The surface we want to cover lies on an EthD domain-containing protein from Agaricomycetes. It is mostly helical, with a little strand and loop, and it mixes hydrophobic side chains with glycines and polar or charged residues.

Here is the target: MAIRVTLLLKRKPGMTRAQFNEYWGTHHARIFTGLKAVRANLVRYNQFHILPEESNCLANVGWRAAPYDGAADFFVEKLEDLLSLFGGEEYQKAAVPDEVQFLDRGSVEVLVGRDQVKYSKETP

And here is our starting minibinder, 77 residues long: RRLSSFEFSQSSFGFAFRLAQQPGFDARQRRRFMRAFQELAREYLEAGRITEELLALLERELERIFEEVAARAERER

The predicted pose of the binder on its target:
């Protein structure tokens, strides 16, 4: 069963949410998923793009919305695989310089766990 | 210090790659880097920002980086 490592992300200061979503979701995603090391080490890669208006709707009724712009989910067979990806030359040369363009790297927080599906409508 | 555990790990990997690719890089420089890394990582460990288990994984991955860069240089000569 795959381990999910989730990085909770904040956009670079000075970026709008629209700019962050576009850059991260298209440009960065293309660079990242194009790496051979990603295909060698990840079972799955998912981007969770936080919806600000919907988040505000819940916040307006007293729910505490977490202060992030998105979450990157890395699914691996073991944690060492993710560290091998992050420590590899491809990621360091291609992904890290690109992260500086859109990400507040100092604010990244991490969750490590496994998904346990308890209910799902039978859709794909 | 403002570096998160994530930034600390990534910076260490980046420095290892850059150092290992320099002309004249040798085992003495590798040992010096690992010693400096371990000293700084101890501060994070004492602050509770990394665990002993993560530190061990980071050390293994840094050593793998040095070995991989050396092996690539051998193939390209």
């Amino acid at each position: 069963m795959a381990i999910r490592v989730t990085l909770l992300l904040k956009r670079k200061p000075g970026m709008t949410r629209a700019q962050f979503n576009e850059y991260w979701g298209t440009h960065h995603a293309r660079i990242f998923t194009g790496l051979k090391a990603v295909r060698a080490n990840l079972v799955r890669y998912n981007q969770f793009h936080i919806l600000p208006e919907e988040s505000n709707c819940l916040a307006n009724v007293g729910w505490r919305a977490a202060p992030y712009d998105g979450a990157a989910d890395f699914f691996v067979e073991k944690l060492e695989d993710l560290l091998s990806l992050f420590g590899g030359e491809e990621y360091q040369k291609a992904a890290v310089p690109d992260e500086v363009q859109f990400l507040d790297r100092g604010s990244v927080e991490v969750l490590v766990g496994r998904d346990q599906v308890k209910y799902s409508k039978e859709t794909p | 210090r403002r570096l998160s555990s994530f930034e600390f790990s990534q910076s260490s990997f980046g420095f290892a790659f850059r150092l290992a690719q320099q002309p004249g890089f040798d085992a003495r420089q590798r040992r010096r880097f690992m010693r400096a890394f371990q000293e700084l990582a101890r501060e994070y460990l004492e602050a509770g920002r990394i665990t002993e288990e993560l530190l061990a994984l980071l050390e293994r991955e840094l050593e793998r980086i040095f070995e991989e860069v050396a092996a690539r240089a051998e193939r390209e000569r």

Every structure and every effect on binding you will meet is computed, not measured. We compare each candidate with the parent, meaning the best design so far.

## Candidate 1

With Gln10Lys and Phe13Ser in the binder's first helix, the target is predicted to be engaged worse than by the parent. One mutation adds a charge and the other removes an aromatic ring, but neither design docks reliably, so contacts cannot tell us why. We drop both.

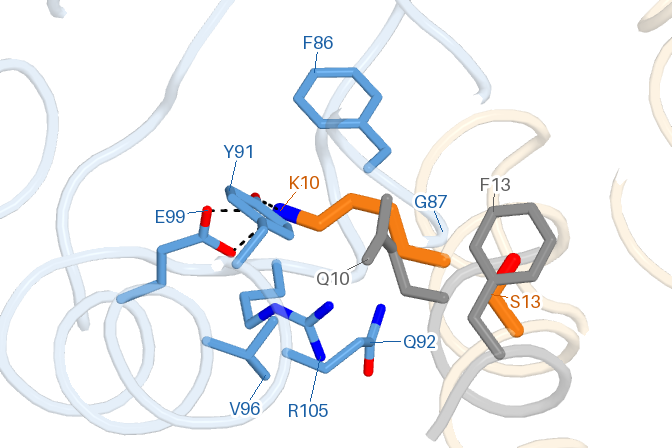
Gln10Lys and Phe13Ser, old side chains gray and new ones orange, with target residues including Phe86 and Gln92 in blue. Only one of the repeated predictions is pictured each time, with dashes for its possible hydrogen bonds; only those that persist from model to model count as bonds in the text.

## Candidate 2

Following Leu54Phe, in the third helix, predicted binding is enhanced. The binder now settles into a definite position, with its Phe54 against target Leu83. The larger ring plausibly covers that hydrophobic side chain better than leucine can. This becomes the parent.

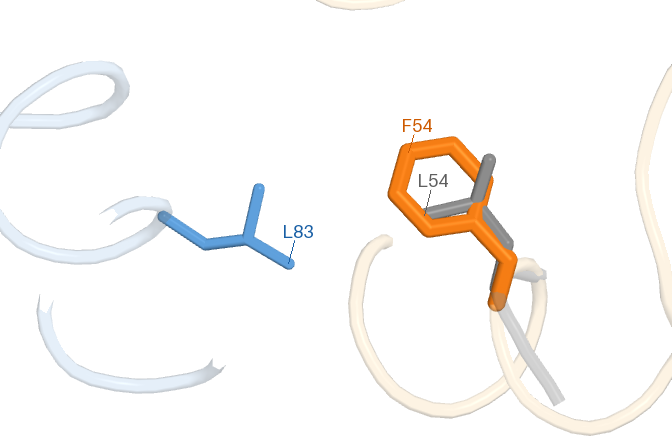
Leu54Phe beside target Leu83.

## Candidate 3

Assuming the binder acquires Phe6Tyr and Gln10His, we expect a less stable complex. In the parent, Phe6 rests on target Leu7 and Val108, and Gln10 hydrogen-bonds to target Gln92. The candidate's placement is uncertain, so we cannot trace the loss to either mutation. The parent stays.

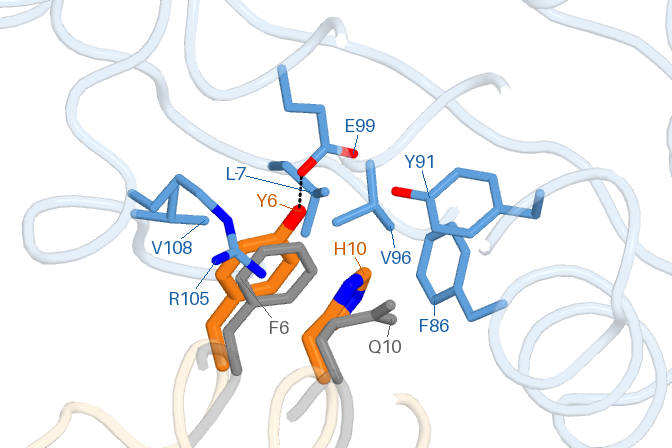
Phe6Tyr and Gln10His near target Leu7, Phe86 and Val108.

## Candidate 4

Pairing Phe6Tyr with Phe17His renders the binder more potent in the prediction. Tyr6 keeps the ring on target Leu7 and Val108, while its hydroxyl adds hydrogen bonds to Tyr91 and Glu99. Further along the first helix, Phe17 lay across target Gly87, Gly88, Glu89 and Gln92; His17 still touches Glu89 and hydrogen-bonds to the Gly87 backbone.

Meanwhile, binder Glu61 shifts from target Ser84 to Gly87, and binder Arg64 loses its bond to the Ser84 backbone. Rings that can also hydrogen-bond seem to suit this partly polar surface, though we cannot divide the credit. We keep both.

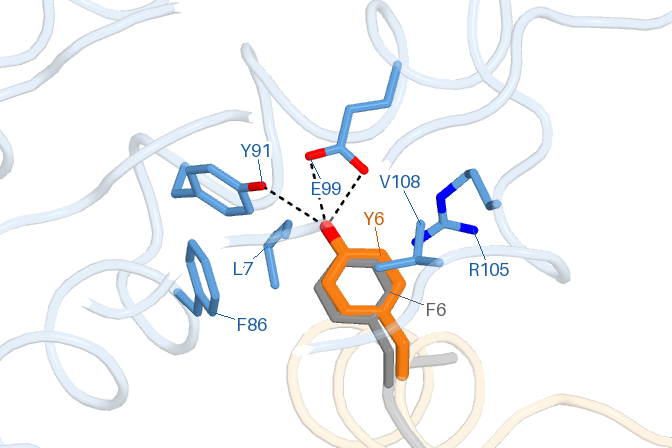
Phe6Tyr among target Leu7, Tyr91, Glu99 and Val108.

## Candidate 5

With Gln10His, Ser11Ala, Glu61Gln and Arg64Lys in place, the modelled binder engages the target better. His10 preserves glutamine's contact with target Phe86 and its hydrogen bond to Gln92, and also reaches Tyr91 and Val96. In the third helix, Lys64 hydrogen-bonds to target Ser84, which arginine only grazed, while Gln61 sits on target Leu83 and Gly87 as glutamate did. Binder position 11 makes no lasting contact either way, and Tyr6 loses its bond to target Tyr91.

All four go forward. Notice that Tyr6 and His10, a setback together in candidate 3, now share a better design, so context appears to matter.

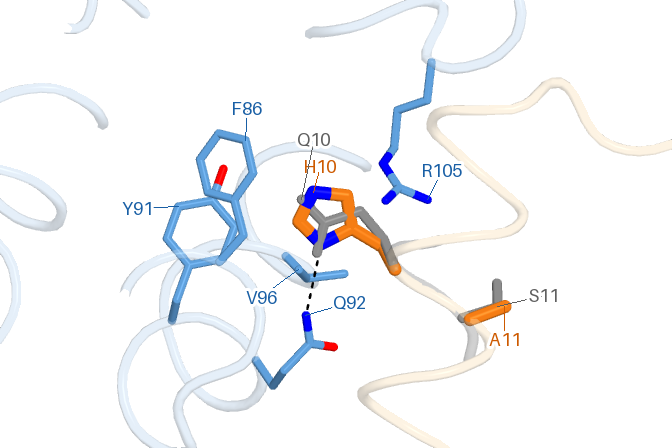
Gln10His and Ser11Ala with target Phe86, Tyr91, Gln92 and Val96.

## Candidate 6

Following the reversions Tyr6Phe and Lys64Arg, computed binding is sharply reduced. Phe6 still lies on target Leu7 and Val108 but has no hydroxyl for Glu99. Arg64 merely brushes target Glu80 and Ser84, giving up lysine's hydrogen bond. Binder His10 also loses target Gln92 and Val96, and binder Phe13 loses Gln92. The two polar links may help seat the whole first helix. We keep the parent.

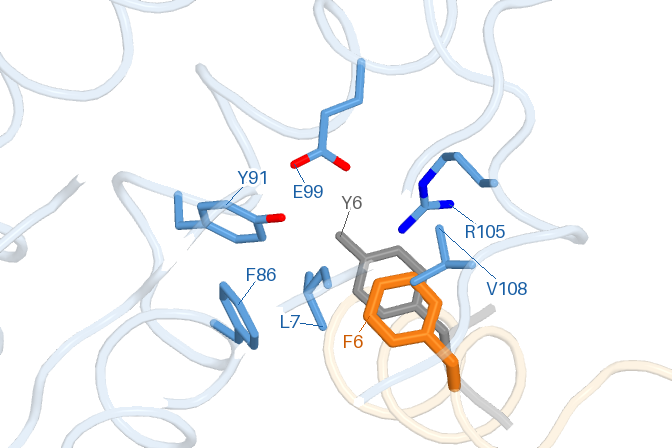
Tyr6Phe with target Leu7, Glu99 and Val108.

## Candidate 7

If the binder acquires Ser4Asn and Leu58Phe, the complex is predicted to be less stable. Binder Ser4, in a loop, touches target Gly106; asparagine hydrogen-bonds to the backbone there and at Arg105. Binder Tyr6 even regains its bond to target Tyr91. But Phe58, like leucine, only skims target Leu83, and binder Leu57 loses its hold on that residue. Perhaps lost packing outweighs added hydrogen bonds. Neither mutation stays.

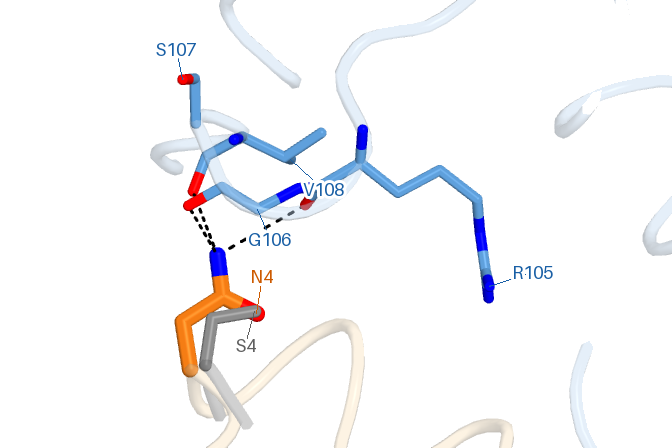
Ser4Asn beside target Arg105 and Gly106.

## Candidate 8

His17Lys renders the binder far less potent by prediction. The parent's histidine bonds to the backbone of target Gly87 and nestles against Glu89 and Gln92; with lysine, no dependable arrangement emerges. You might expect a positive charge to suit Glu89, but this single mutation suggests that the compact ring's fit matters more. His17 stays.

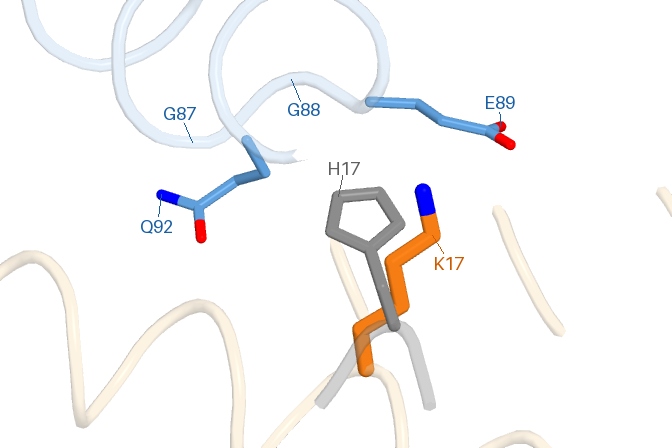
His17Lys with target Gly87, Glu89 and Gln92.

## Candidate 9

With Tyr6Phe, His10Gln, Phe13Leu and His17Tyr in place, predicted engagement is far worse. These mutations alter the first helix's row of rings, including Phe13, which covers target Phe86, Gly87 and Gln92. The other three supply the parent's hydrogen bonds to target Glu99, Gln92 and Gly87. The candidate cannot be placed reliably, so we cannot apportion blame, and we discard it.

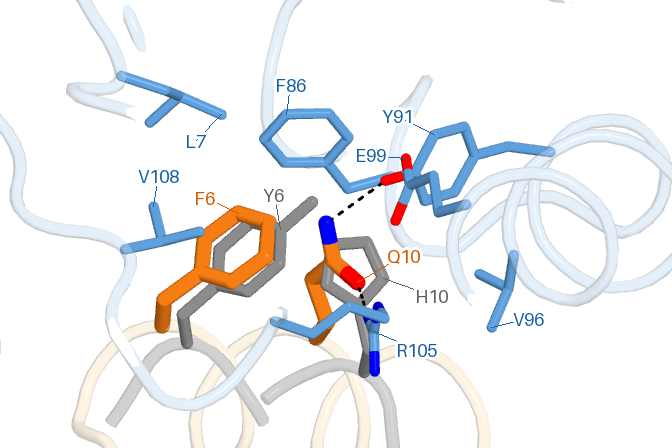
His10Gln and Tyr6Phe near target Leu7, Phe86, Tyr91 and Glu99.

## Candidate 10

Following His17Arg, Gln21Glu, Asp26Ser and Phe54Leu, modelled binding falls steeply. No clear docking survives. In the parent, His17 bonds to target Gly87, Gln21 bonds to target Glu89, and Phe54 covers target Leu83; Asp26, in a loop, has no regular partner. Glutamate at 21 could repel Glu89, but losing either ring could matter too. The parent stands.

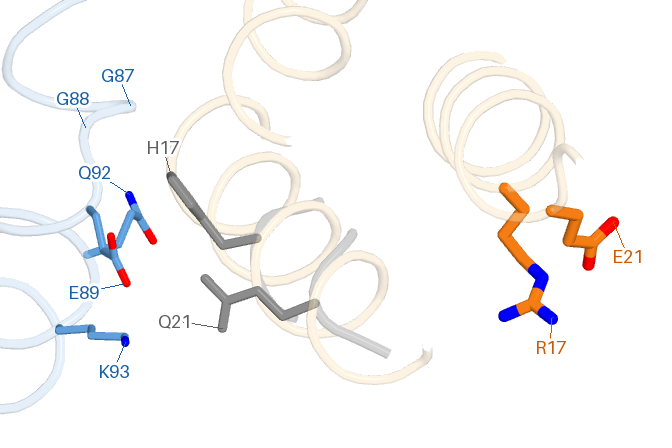
His17Arg and Gln21Glu, laid onto the parent's pose, near target Gly87, Glu89 and Gln92.

## Candidate 11

Assuming the binder gains Ala36Arg and Glu76Arg, we expect a more stable complex. These positions, in the second and third helices, make no sustained contact with the target before or after. The binder becomes more positive, but the contacts do not explain the gain. We carry both forward.

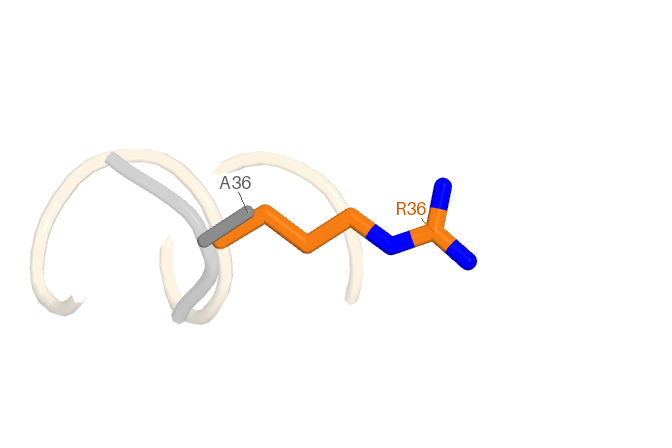
Ala36Arg, with no target residue close enough to draw.

## Candidate 12

Ser9Ile and Leu45Val make the binder more potent in the model. Neither position, in the first and second helices respectively, touches the target consistently in either design. Elsewhere, binder Leu58 now packs against target Leu83, so the helices may have adjusted, though that is an inference. Both join the parent.

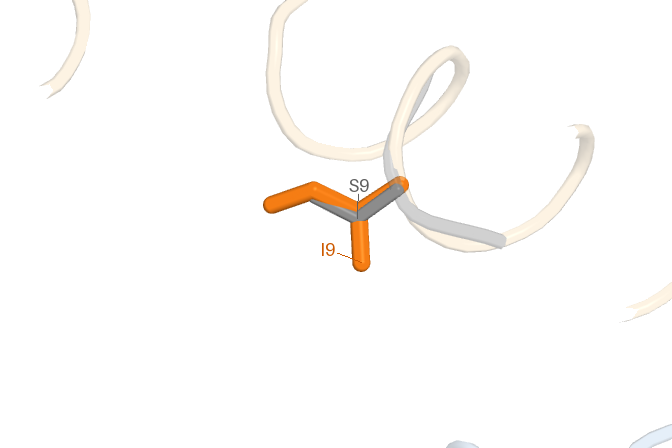
Ser9Ile, with no target residue near enough to show.

## Candidate 13

With Glu7Leu, His10Phe, Leu58Trp and Ile65Leu, the target is predicted to be engaged far worse. The parent rests Glu7 on target Arg105 and Gly106, Leu58 on target Leu83, and Ile65 on target Gly87. Phenylalanine cannot make His10's hydrogen bond to target Gln92, and tryptophan may be too bulky, but without a trustworthy structure these remain guesses. We take none.

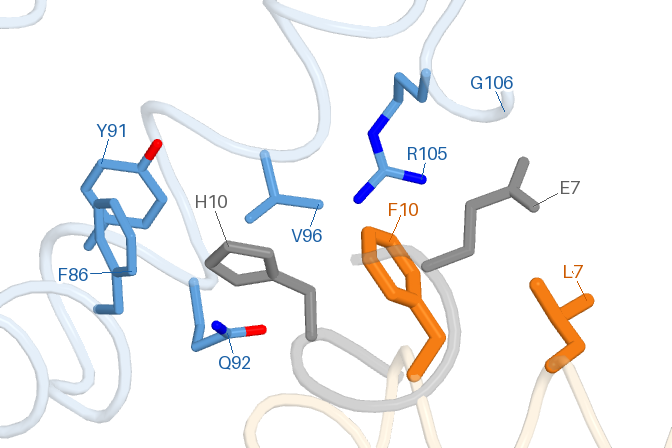
His10Phe and Glu7Leu, laid onto the parent's pose, with target Phe86, Gln92 and Arg105.

## Candidate 14

Following Ser4Tyr, Glu7Gln, Leu57Val and Arg72Glu, predicted binding is greatly reduced. In the parent, Ser4 and Glu7 meet the target around Gly106, Leu57 lies on target Glu80 and Leu83, and Arg72 forms a salt bridge with target Glu89. Reversing that charge could turn attraction into repulsion, but the new complex is unresolved and no mutation is isolated. We leave all four behind.

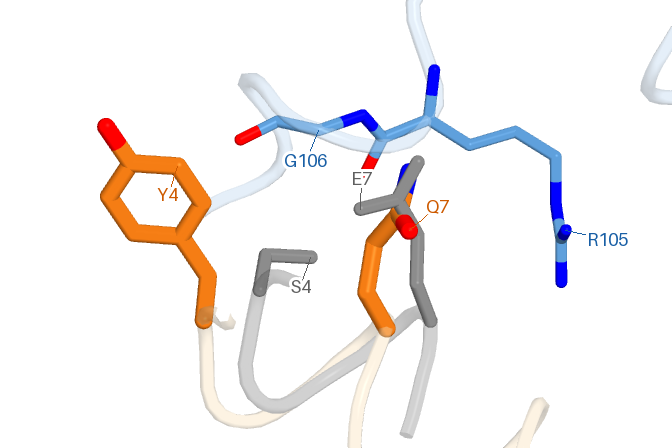
Glu7Gln and Ser4Tyr beside target Arg105 and Gly106.

## Candidate 15

Should the binder acquire Tyr6Ile and Gln61Glu, the modelled complex becomes much less stable. Isoleucine offers neither a ring for target Leu7 and Val108 nor a hydroxyl for Glu99. Glutamate restores a charge where Gln61 meets target Leu83 and Gly87, although earlier parents docked with it. This candidate finds no convincing position, and the parent remains.

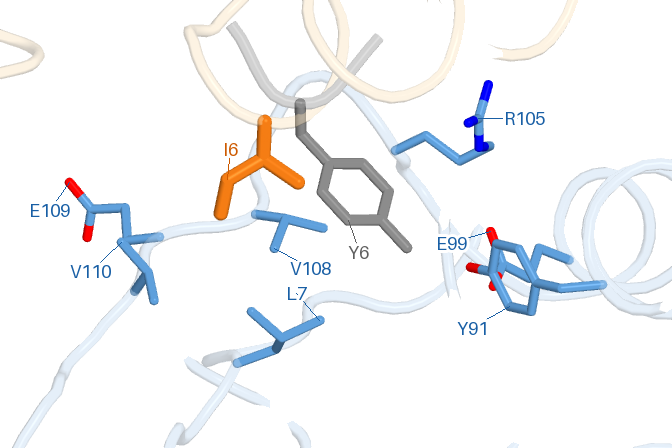
Tyr6Ile with target Leu7, Glu99 and Val108.

## Candidate 16

Ala70Val leaves the binder's predicted potency about the same. Neither side chain at this third-helix position keeps contact with the target, which fits the lack of effect. We retain alanine.

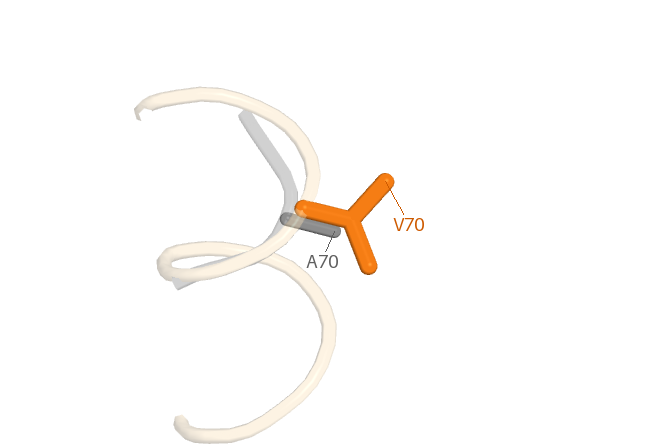
Ala70Val, with no target residue within drawing range.

## What this target wants

Our best design is candidate 12, predicted to bind far better than the start, with a confidently modelled interface: RRLSSYEFIHASFGFAHRLAQQPGFDARQRRRFMRRFQELAREYVEAGRITEEFLALLERQLEKIFEEVAARAERRR

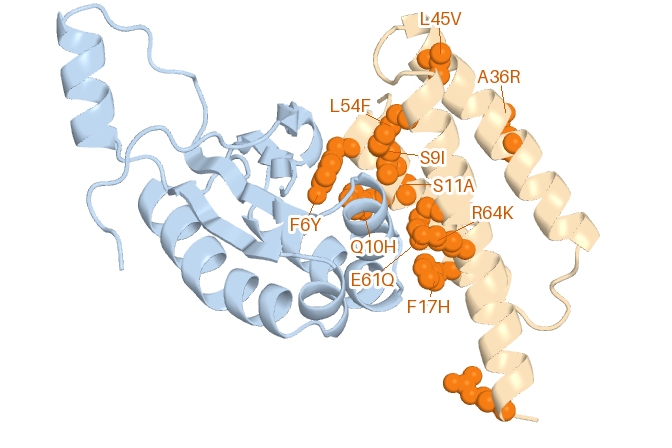
The final complex, target pale blue and binder pale orange, with side chains that differ from the start as orange spheres.

On the binder's first helix, the predictions favor rings, most of them able to hydrogen-bond. Tyr6 serves target Leu7, Val108 and Glu99. His10 and Phe13 share target Phe86 and Gln92, and the backbone of binder Gly14 also bonds to Gln92. His17 reaches the target's backbone at Gly87, and neutral Gln21 bonds to target Glu89.

On the third helix, they favor hydrophobic Phe54, Leu57 and Leu58 around target Leu83, with Gln61 and Ile65 over target Gly87. Basic residues complete the interface: Lys64 for target Ser84, and Arg60 and Arg72 for target Glu80 and Glu89.

The predictions disfavor lysine at binder position 17. On evidence from combined mutations, they also caution against removing Tyr6's hydroxyl, replacing His10, placing acids opposite target Glu89, or trading packing on target Leu83 for extra hydrogen bonds.